Side-chain replacements in a nanobody against a HicA family toxin

The target was a type II toxin-antitoxin system HicA family toxin from Bacillales.

Target sequence: MSRIEKKFEKIIRSPDNTDWRELETLIKYYGCQVKEGRSHKIVFHKIRNRPLTISVHGGKVKTVYVKEIIKLIEEIREEDNYD

Starting nanobody, numbered sequentially along its chain: DVQLVESGGGLVQAGGSLRVSCAASGRTSGTDGMGWFRQAPGKEREFVAAIDLRRDRTYYADSVKGRFTISRDSAKNTVYLQMNSLKPEDTAVYYCAAAEAGIVLGGRLLLLIDYWGQGTQVTVSS

Predicted starting complex, target first:
């Protein structure tokens, strides 16, 4: 729990050019599936009808996609009553 | 995008009360959270209070719990911070902040702040 919270705090404090591997850890922790593409990742979760497409360049993710991932995780946490 | 304008700061005696306001304008429909941060001279900006606008739930720093109340007027896109039982250590510039994304972890609201106001000075005299 504390490790996941620390990872979120790190990302939220400095969202620009977030490491994809750190985001991937979080989204898989919450039960998302990730499909690899050339320059993008496709993130699936049953709570959504459509996947998220995340551009990744040099292992980094722009803030606009970090926000989308945070929104997805928040929706998942609401549905599952995480504390 | 979103503009934030704070008002209501000033000088108040210790033990007194003050209310600061933050008016939001622009594309506010995508904002999930708003809050207040403060910065005293020589210190880092610190979290004070926030409201999750989707659920109308409020969150406070331990140092202000029981003394400060954050609220909103949805008709005016305005967020308020009512500050009671003020202490000299509450002296700071108070900044309004808004976020398009946020998450609740361990009873804390973590906001990915997108917009800051210019700040309003609150001075508490001893």
């Amino acid at each position: 729990m504390s490790r996941i919270e620390k990872k979120f705090e790190k990302i939220i404090r400095s969202p620009d050019n977030t490491d994809w591997r750190e985001l991937e850890t979080l989204i898989k922790y919450y039960g998302c599936q990730v499909k690899e593409g050339r320059s993008h990742k496709i993130v699936f979760h049953k709570i959504r009808n459509r996947p998220l497409t995340i551009s990744v360049h040099g292992g980094k993710v722009k803030t606009v996609y970090v926000k989308e991932i945070i929104k997805l995780i928040e929706e998942i946490r609401e549905e599952d009553n995480y504390d | 995008d979103v503009q934030l304008v704070e008002s209501g700061g000033g000088l108040v005696q210790a033990g007194g009360s003050l209310r600061v306001s933050c008016a939001a304008s622009g594309r506010t429909s995508g904002t999930d959270g708003m809050g207040w941060f403060r910065q005293a001279p020589g210190k880092e900006r610190e979290f004070v209070a926030a409201i999750d606008l989707r659920r109308d739930r409020t969150y406070y720093a331990d140092s202000v719990k029981g003394r400060f109340t954050i609220s909103r007027d949805s008709a005016k896109n305005t967020v308020y911070l009512q500050m009671n039982s003020l202490k000299p250590e509450d002296t700071a510039v108070y900044y309004c902040a808004a976020a398009e994304a946020g998450i609740v972890l361990g009873g804390r609201l973590l906001l990915l702040i997108d917009y800051w106001g210019q700040g309003t000075q609150v001075t508490v005299s001893s």

All structures and binding effects described here were computed, not measured.

The first candidate, G102A/R108E/L110E, was predicted to bind far less tightly than the starting design, which served as the reference until bettered. In the binder's CDR3 loop, G102 had grazed the target, R108 had formed a salt bridge with target E9, and L110 had rested against target E9 and I12. The candidate could not be placed reliably, but new acidic groups near E9 plausibly repelled it.

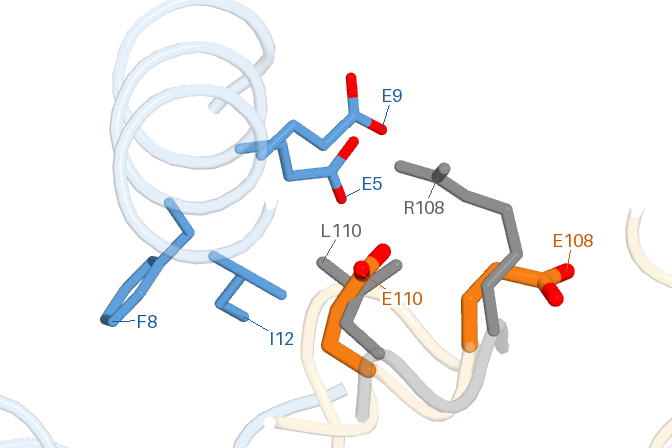
L110E and R108E, overlaid on the earlier pose near target F8, E9 and I12, with old side chains gray, new ones orange and target residues blue. Each close-up shows one of several predicted models, with close polar atoms joined by dashes; the text goes by what most predictions agree on, which may be fewer bonds.

The predicted affinity conferred by T31L/V104S trailed far behind that of the reference. Binder T31, in CDR1, had made no lasting contact, and V104, in CDR3, had formed a backbone hydrogen bond to target R77. No dependable complex emerged, and the old contacts did not explain the loss.

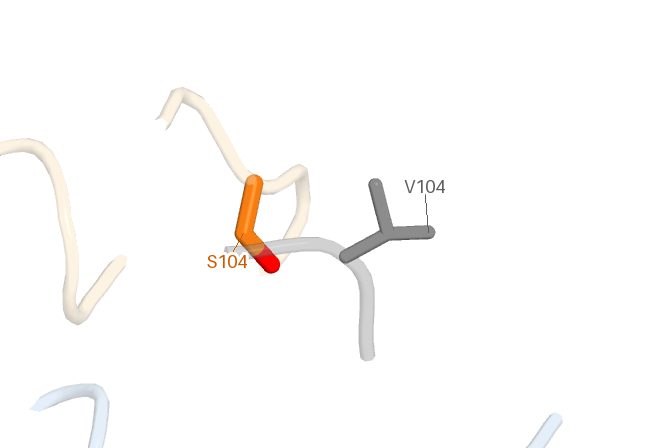
V104S, overlaid on the earlier pose, with no target residue near enough to draw.

Engineered into the reference, L105Y/G106K greatly loosened modelled binding. In CDR3, L105 had lain against target E5 and F8, while G106 made a backbone hydrogen bond to E5. The new arrangement was uncertain; larger side chains may have crowded this turn.

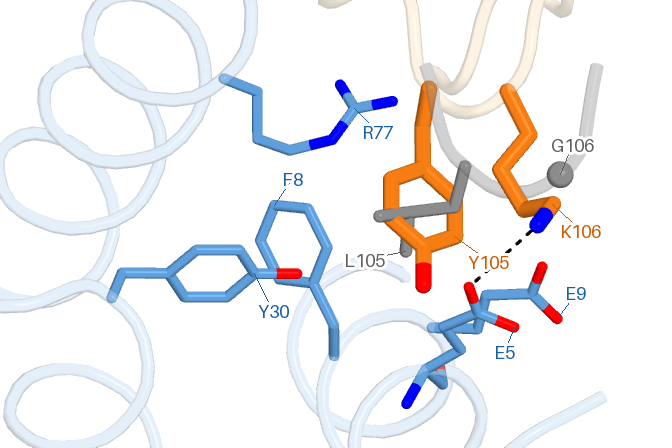
L105Y and G106K beside target E5, F8 and E9.

D32R/G102L/L112F left the binder's predicted hold tighter, and this candidate became the reference. In CDR1, D32 had lacked a steady partner, whereas R32 formed salt bridges with target E74 and E78. In CDR3, L102 gained a backbone hydrogen bond to target E74, and F112 met target P15 instead of I12 while retaining K67 and I70. Exchanging an acid for a base beside an acidic patch made chemical sense, although this candidate alone could not apportion the credit.

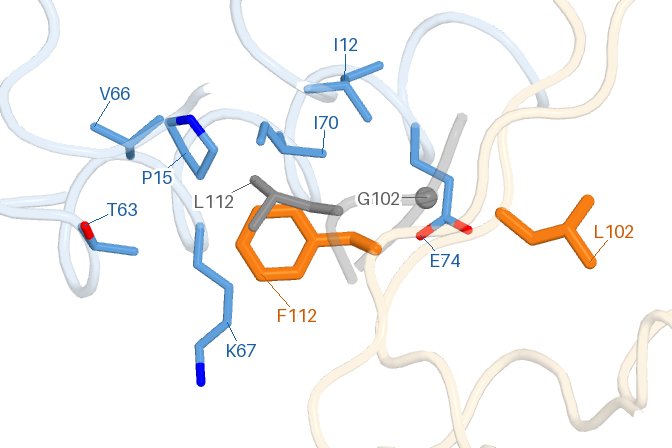
L112F and G102L with target I12, P15, K67, I70 and E74.

The R54K/A101E/L105F variant was predicted to bind much more weakly than the reference. Binder R54, in CDR2, had paired with target E78; A101, in CDR3, had skimmed target I70, K71 and E74; and L105 had contacted target E5, F8 and E9. Without a trustworthy structure, added acid near E74 and excess bulk at binder position 105 remained only possible causes.

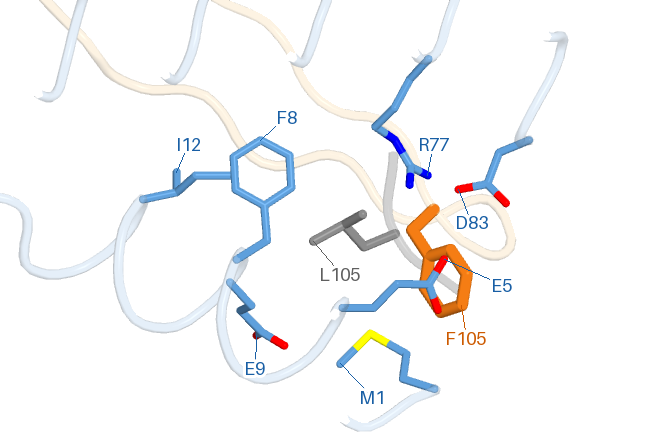
L105F, overlaid on the earlier pose near target E5, F8 and E9.

The computed affinity conferred by L102F/V104I/R108Q fell far below that of the reference. Binder F102 lost the backbone hydrogen bond to target E74, and I104 kept the bond to target R77 but lost contact with D83. Neutral Q108 could not maintain the salt bridge to target E9, and binder E100 lost its own to target K67. Weaker charge pairing probably contributed.

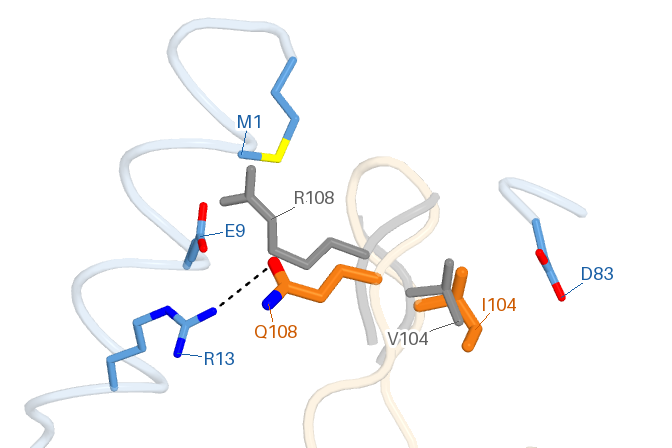
V104I and R108Q with target M1, E9, R13 and D83.

Introduced into the reference, V104S/F112L tightened predicted binding, and both replacements were carried forward. Binder S104 preserved the backbone bond to target R77, the restored L112 regained target I12 in place of I70, and R55 in CDR2 recovered a salt bridge to target E74. Serine was thus acceptable at 104, suggesting that the T31L/V104S loss arose from T31L or from the different background.

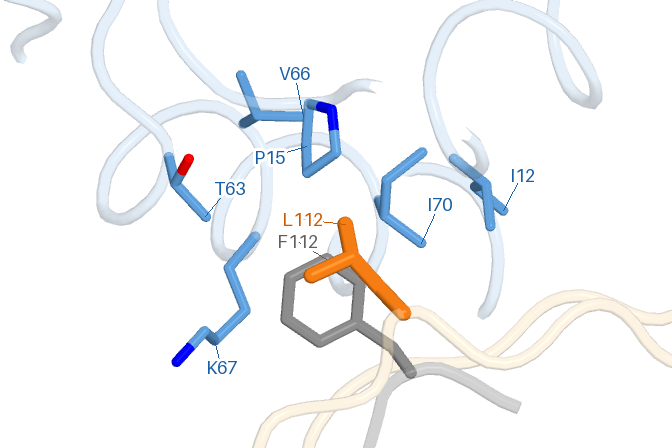
F112L among target I12, P15, K67 and I70.

L110F/L111D/D114Y, all in CDR3, left the modelled hold far looser than that of the reference, and the binder shifted. F110 touched target R13 instead of F8, D111 made no stable contact, and Y114 lay against target K67 without the salt bridge that aspartate had provided. Binder E100 also lost its bridge to K67, suggesting that this lysine was better served by acidic partners.

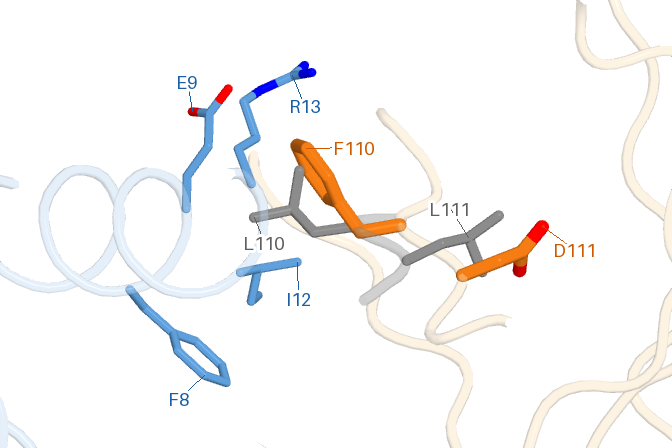
L110F and L111D with target F8, E9, I12 and R13.

The L102K/L105K variant was expected to bind far less tightly than the reference. Binder L102 had only brushed target I70 and E74, but L105 had nestled against target E5, F8 and R77. No reliable placement was found. A charged lysine may have been a poor substitute for leucine beside the aromatic F8.

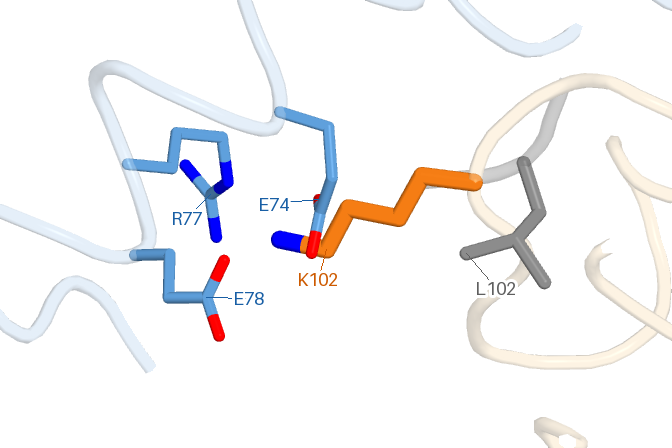
L102K, overlaid on the earlier pose near target E74, R77 and E78.

The predicted affinity conferred by I103S lagged far behind that of the reference. This CDR3 isoleucine had packed against target F8, I73 and R77. Serine gave up those contacts and hydrogen-bonded to target E74, while salt bridges from binder R55 to E74 and from binder E100 to target K67 disappeared. As a lone replacement, it argued that a polar bond could not repay the loss of hydrophobic packing here.

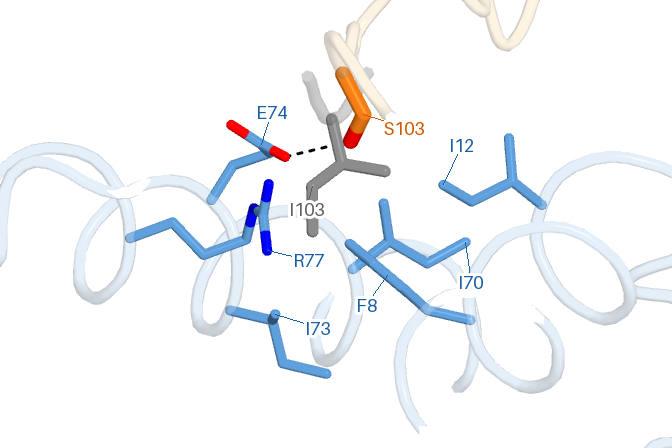
I103S among target F8, I73, E74 and R77.

Built into the reference, I103M/L112Y sharply loosened computed binding. Binder I103 had occupied the surface around target F8 and I73, and L112 had fitted against target I12, P15 and K67. The candidate had no convincing binding geometry. Both new side chains offered nonpolar surface, so shape and size may have mattered too.

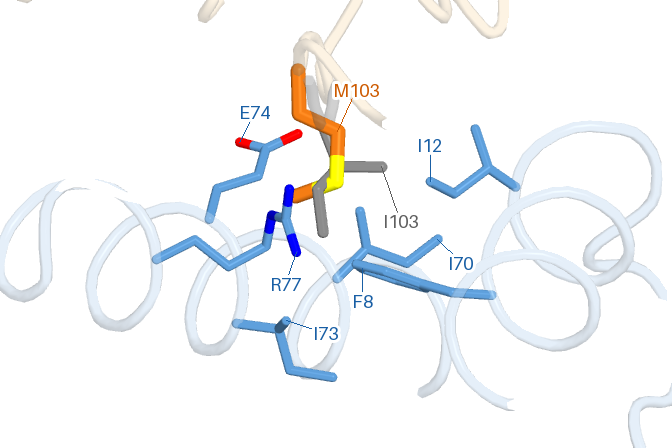
I103M among target F8, I12, I70 and I73.

L102G/S104V left the predicted hold about as it was, and the reference stayed. Binder G102 grazed target I70 and E74 as leucine had, and V104 made backbone bonds to target E74 and R77. These reversions were informative because the candidate differed from the start only by D32R. That replacement therefore appeared to account for most of the gain so far.

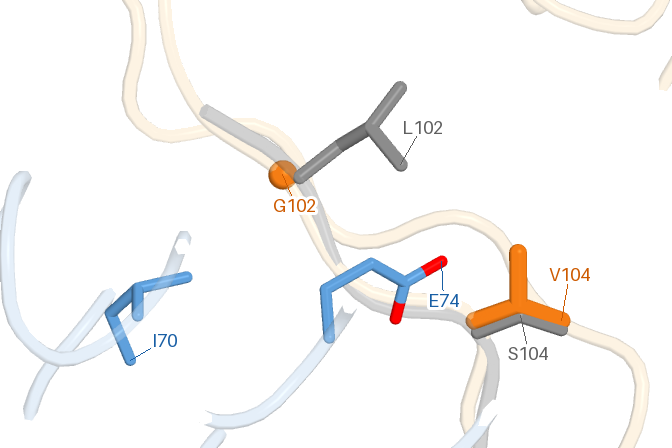
S104V and L102G with target I70 and E74.

The L102F/L111I variant was predicted to bind about as tightly as the reference and was not retained. Binder F102 scarcely reached target E74, and I111 lost a faint contact with target I12. Both positions seemed peripheral, which pointed toward V104I or R108Q in the earlier loss involving L102F, although the background had since changed.

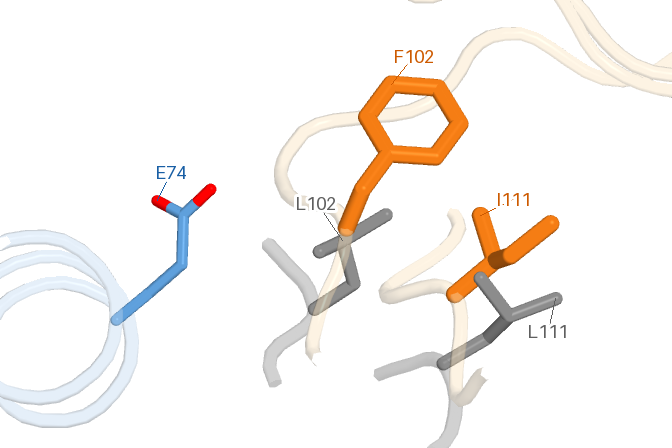
L102F and L111I with target E74.

The modelled affinity conferred by R32K/L111Y trailed that of the reference. Binder K32 kept the positive charge but not arginine's salt bridge to target E74, and binder R55 lost its bridge there as well. Y111, like leucine, only skimmed target I12. Disturbance around E74 was the likelier explanation, but neither replacement was tested alone.

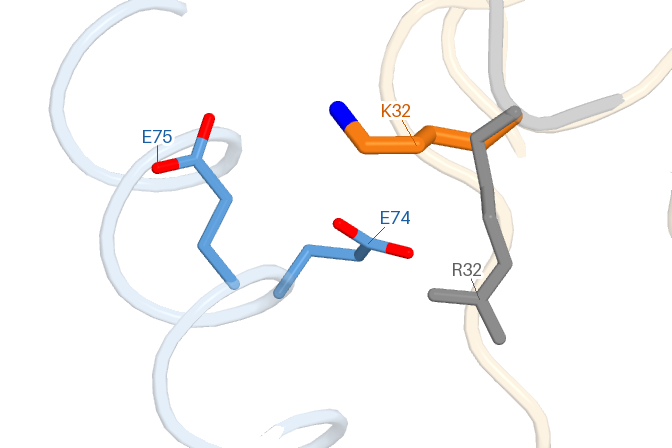
R32K near target E74 and E75, with the earlier binder overlaid on the new pose.

Engineered into the reference, D56G/S104R/L112I roughly preserved predicted binding and was not carried forward. Binder position 56, in CDR2, had no steady contact before or after. R104 kept the backbone bond to target R77 and reached D83, while I112 held target I12 and traded P15 and K67 for I70. A backbone bond can survive very different side chains, which may explain the tolerance at 104.

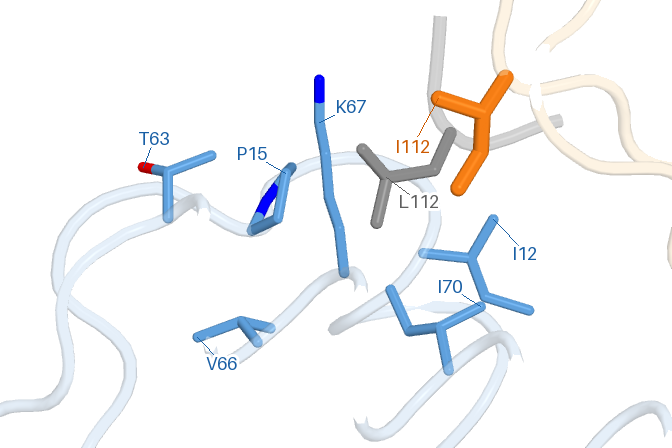
L112I among target I12, P15, K67 and I70.

R54G/S104G/L110S left the computed hold much looser than that of the reference, with no well-defined complex. Binder R54 had paired with target E78, S104 had bonded to target R77, and L110 had covered target F8, E9 and I12. Lost charge, lost hydrophobic surface and the flexibility of glycine could each have contributed.

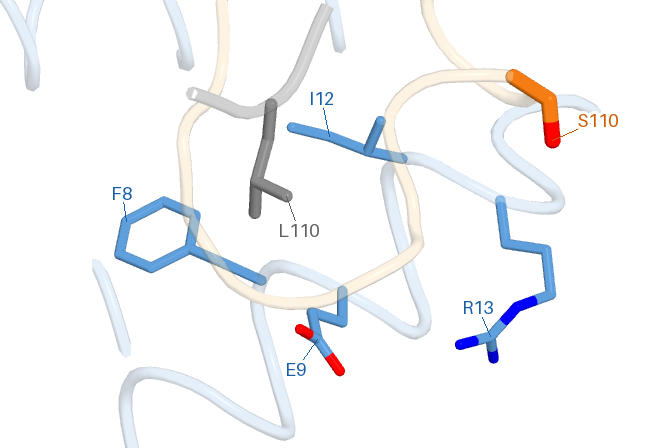
L110S, overlaid on the earlier pose near target F8, E9 and I12.

The R32E variant was predicted to bind far less tightly than the reference. The binder's arginine had formed a salt bridge with target E74, whereas glutamate found no lasting partner. Either the missing bridge or repulsion from the target's acidic patch could have explained this.

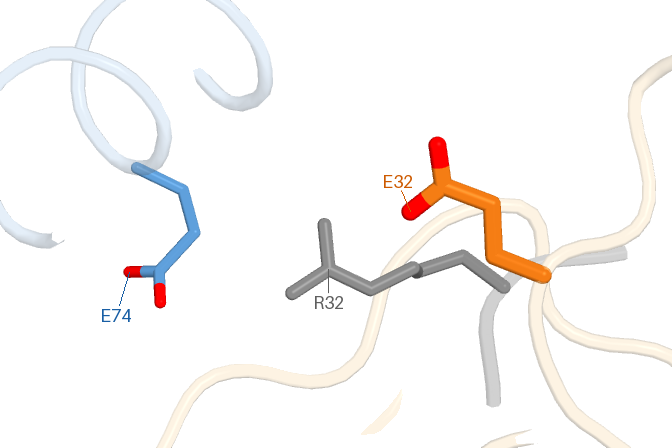
R32E with target E74.

The predicted affinity conferred by R32M exceeded that of the reference, and the replacement was kept. Methionine also gave up the bridge to target E74 and made no steady contact, so that bridge was dispensable. Elsewhere, binder R57 took over from R54 in pairing with target E78, E100 settled against target K71, and I103 exchanged target I73 for I12. Across the residues tried at binder position 32, avoiding negative charge seemed more important than supplying positive charge. Methionine's advantage over arginine had no direct contact to explain it and may have reflected these rearrangements.

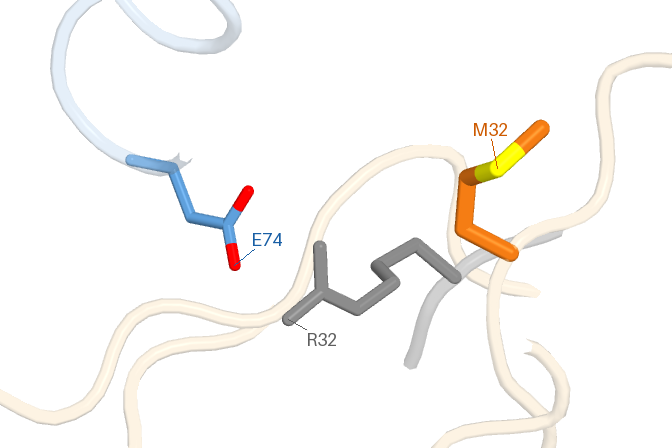
R32M with target E74.

This candidate was the best overall. It carried D32M/G102L/V104S relative to the start and was predicted to bind far more tightly, through a confidently modelled interface.

Final sequence: DVQLVESGGGLVQAGGSLRVSCAASGRTSGTMGMGWFRQAPGKEREFVAAIDLRRDRTYYADSVKGRFTISRDSAKNTVYLQMNSLKPEDTAVYYCAAAEALISLGGRLLLLIDYWGQGTQVTVSS

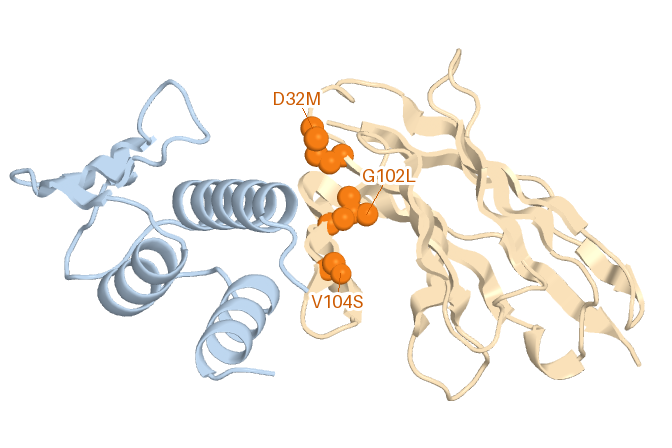
The whole final complex, with the target pale blue, the binder pale orange and side chains that differ from the start as orange spheres.

For this target, the predictions favored an aliphatic CDR3 core: binder I103 against target F8, I12 and I70, L105 near target F8, L110 on target I12, and L112 on target I70. The evidence was most direct for I103. Candidates with polar or aromatic replacements at binder 105 or 110 all fared poorly, though each carried other changes, while position 112 accepted isoleucine or phenylalanine in some combinations.

Around that core, the predictions favored complementary charges: binder R54, R55 and R57 facing target E74 and E78, binder E100 facing target K67 and K71, and binder R108 facing target E9. Binder positions 102 and 104 allowed more variety, with 104 holding target R77 through a backbone bond. At binder position 32, neutral methionine did best among the residues tried. The clearest things to avoid were an acid at 32 and a small polar side chain at 103, with further caution warranted before removing the binder's charges at 108 or 114.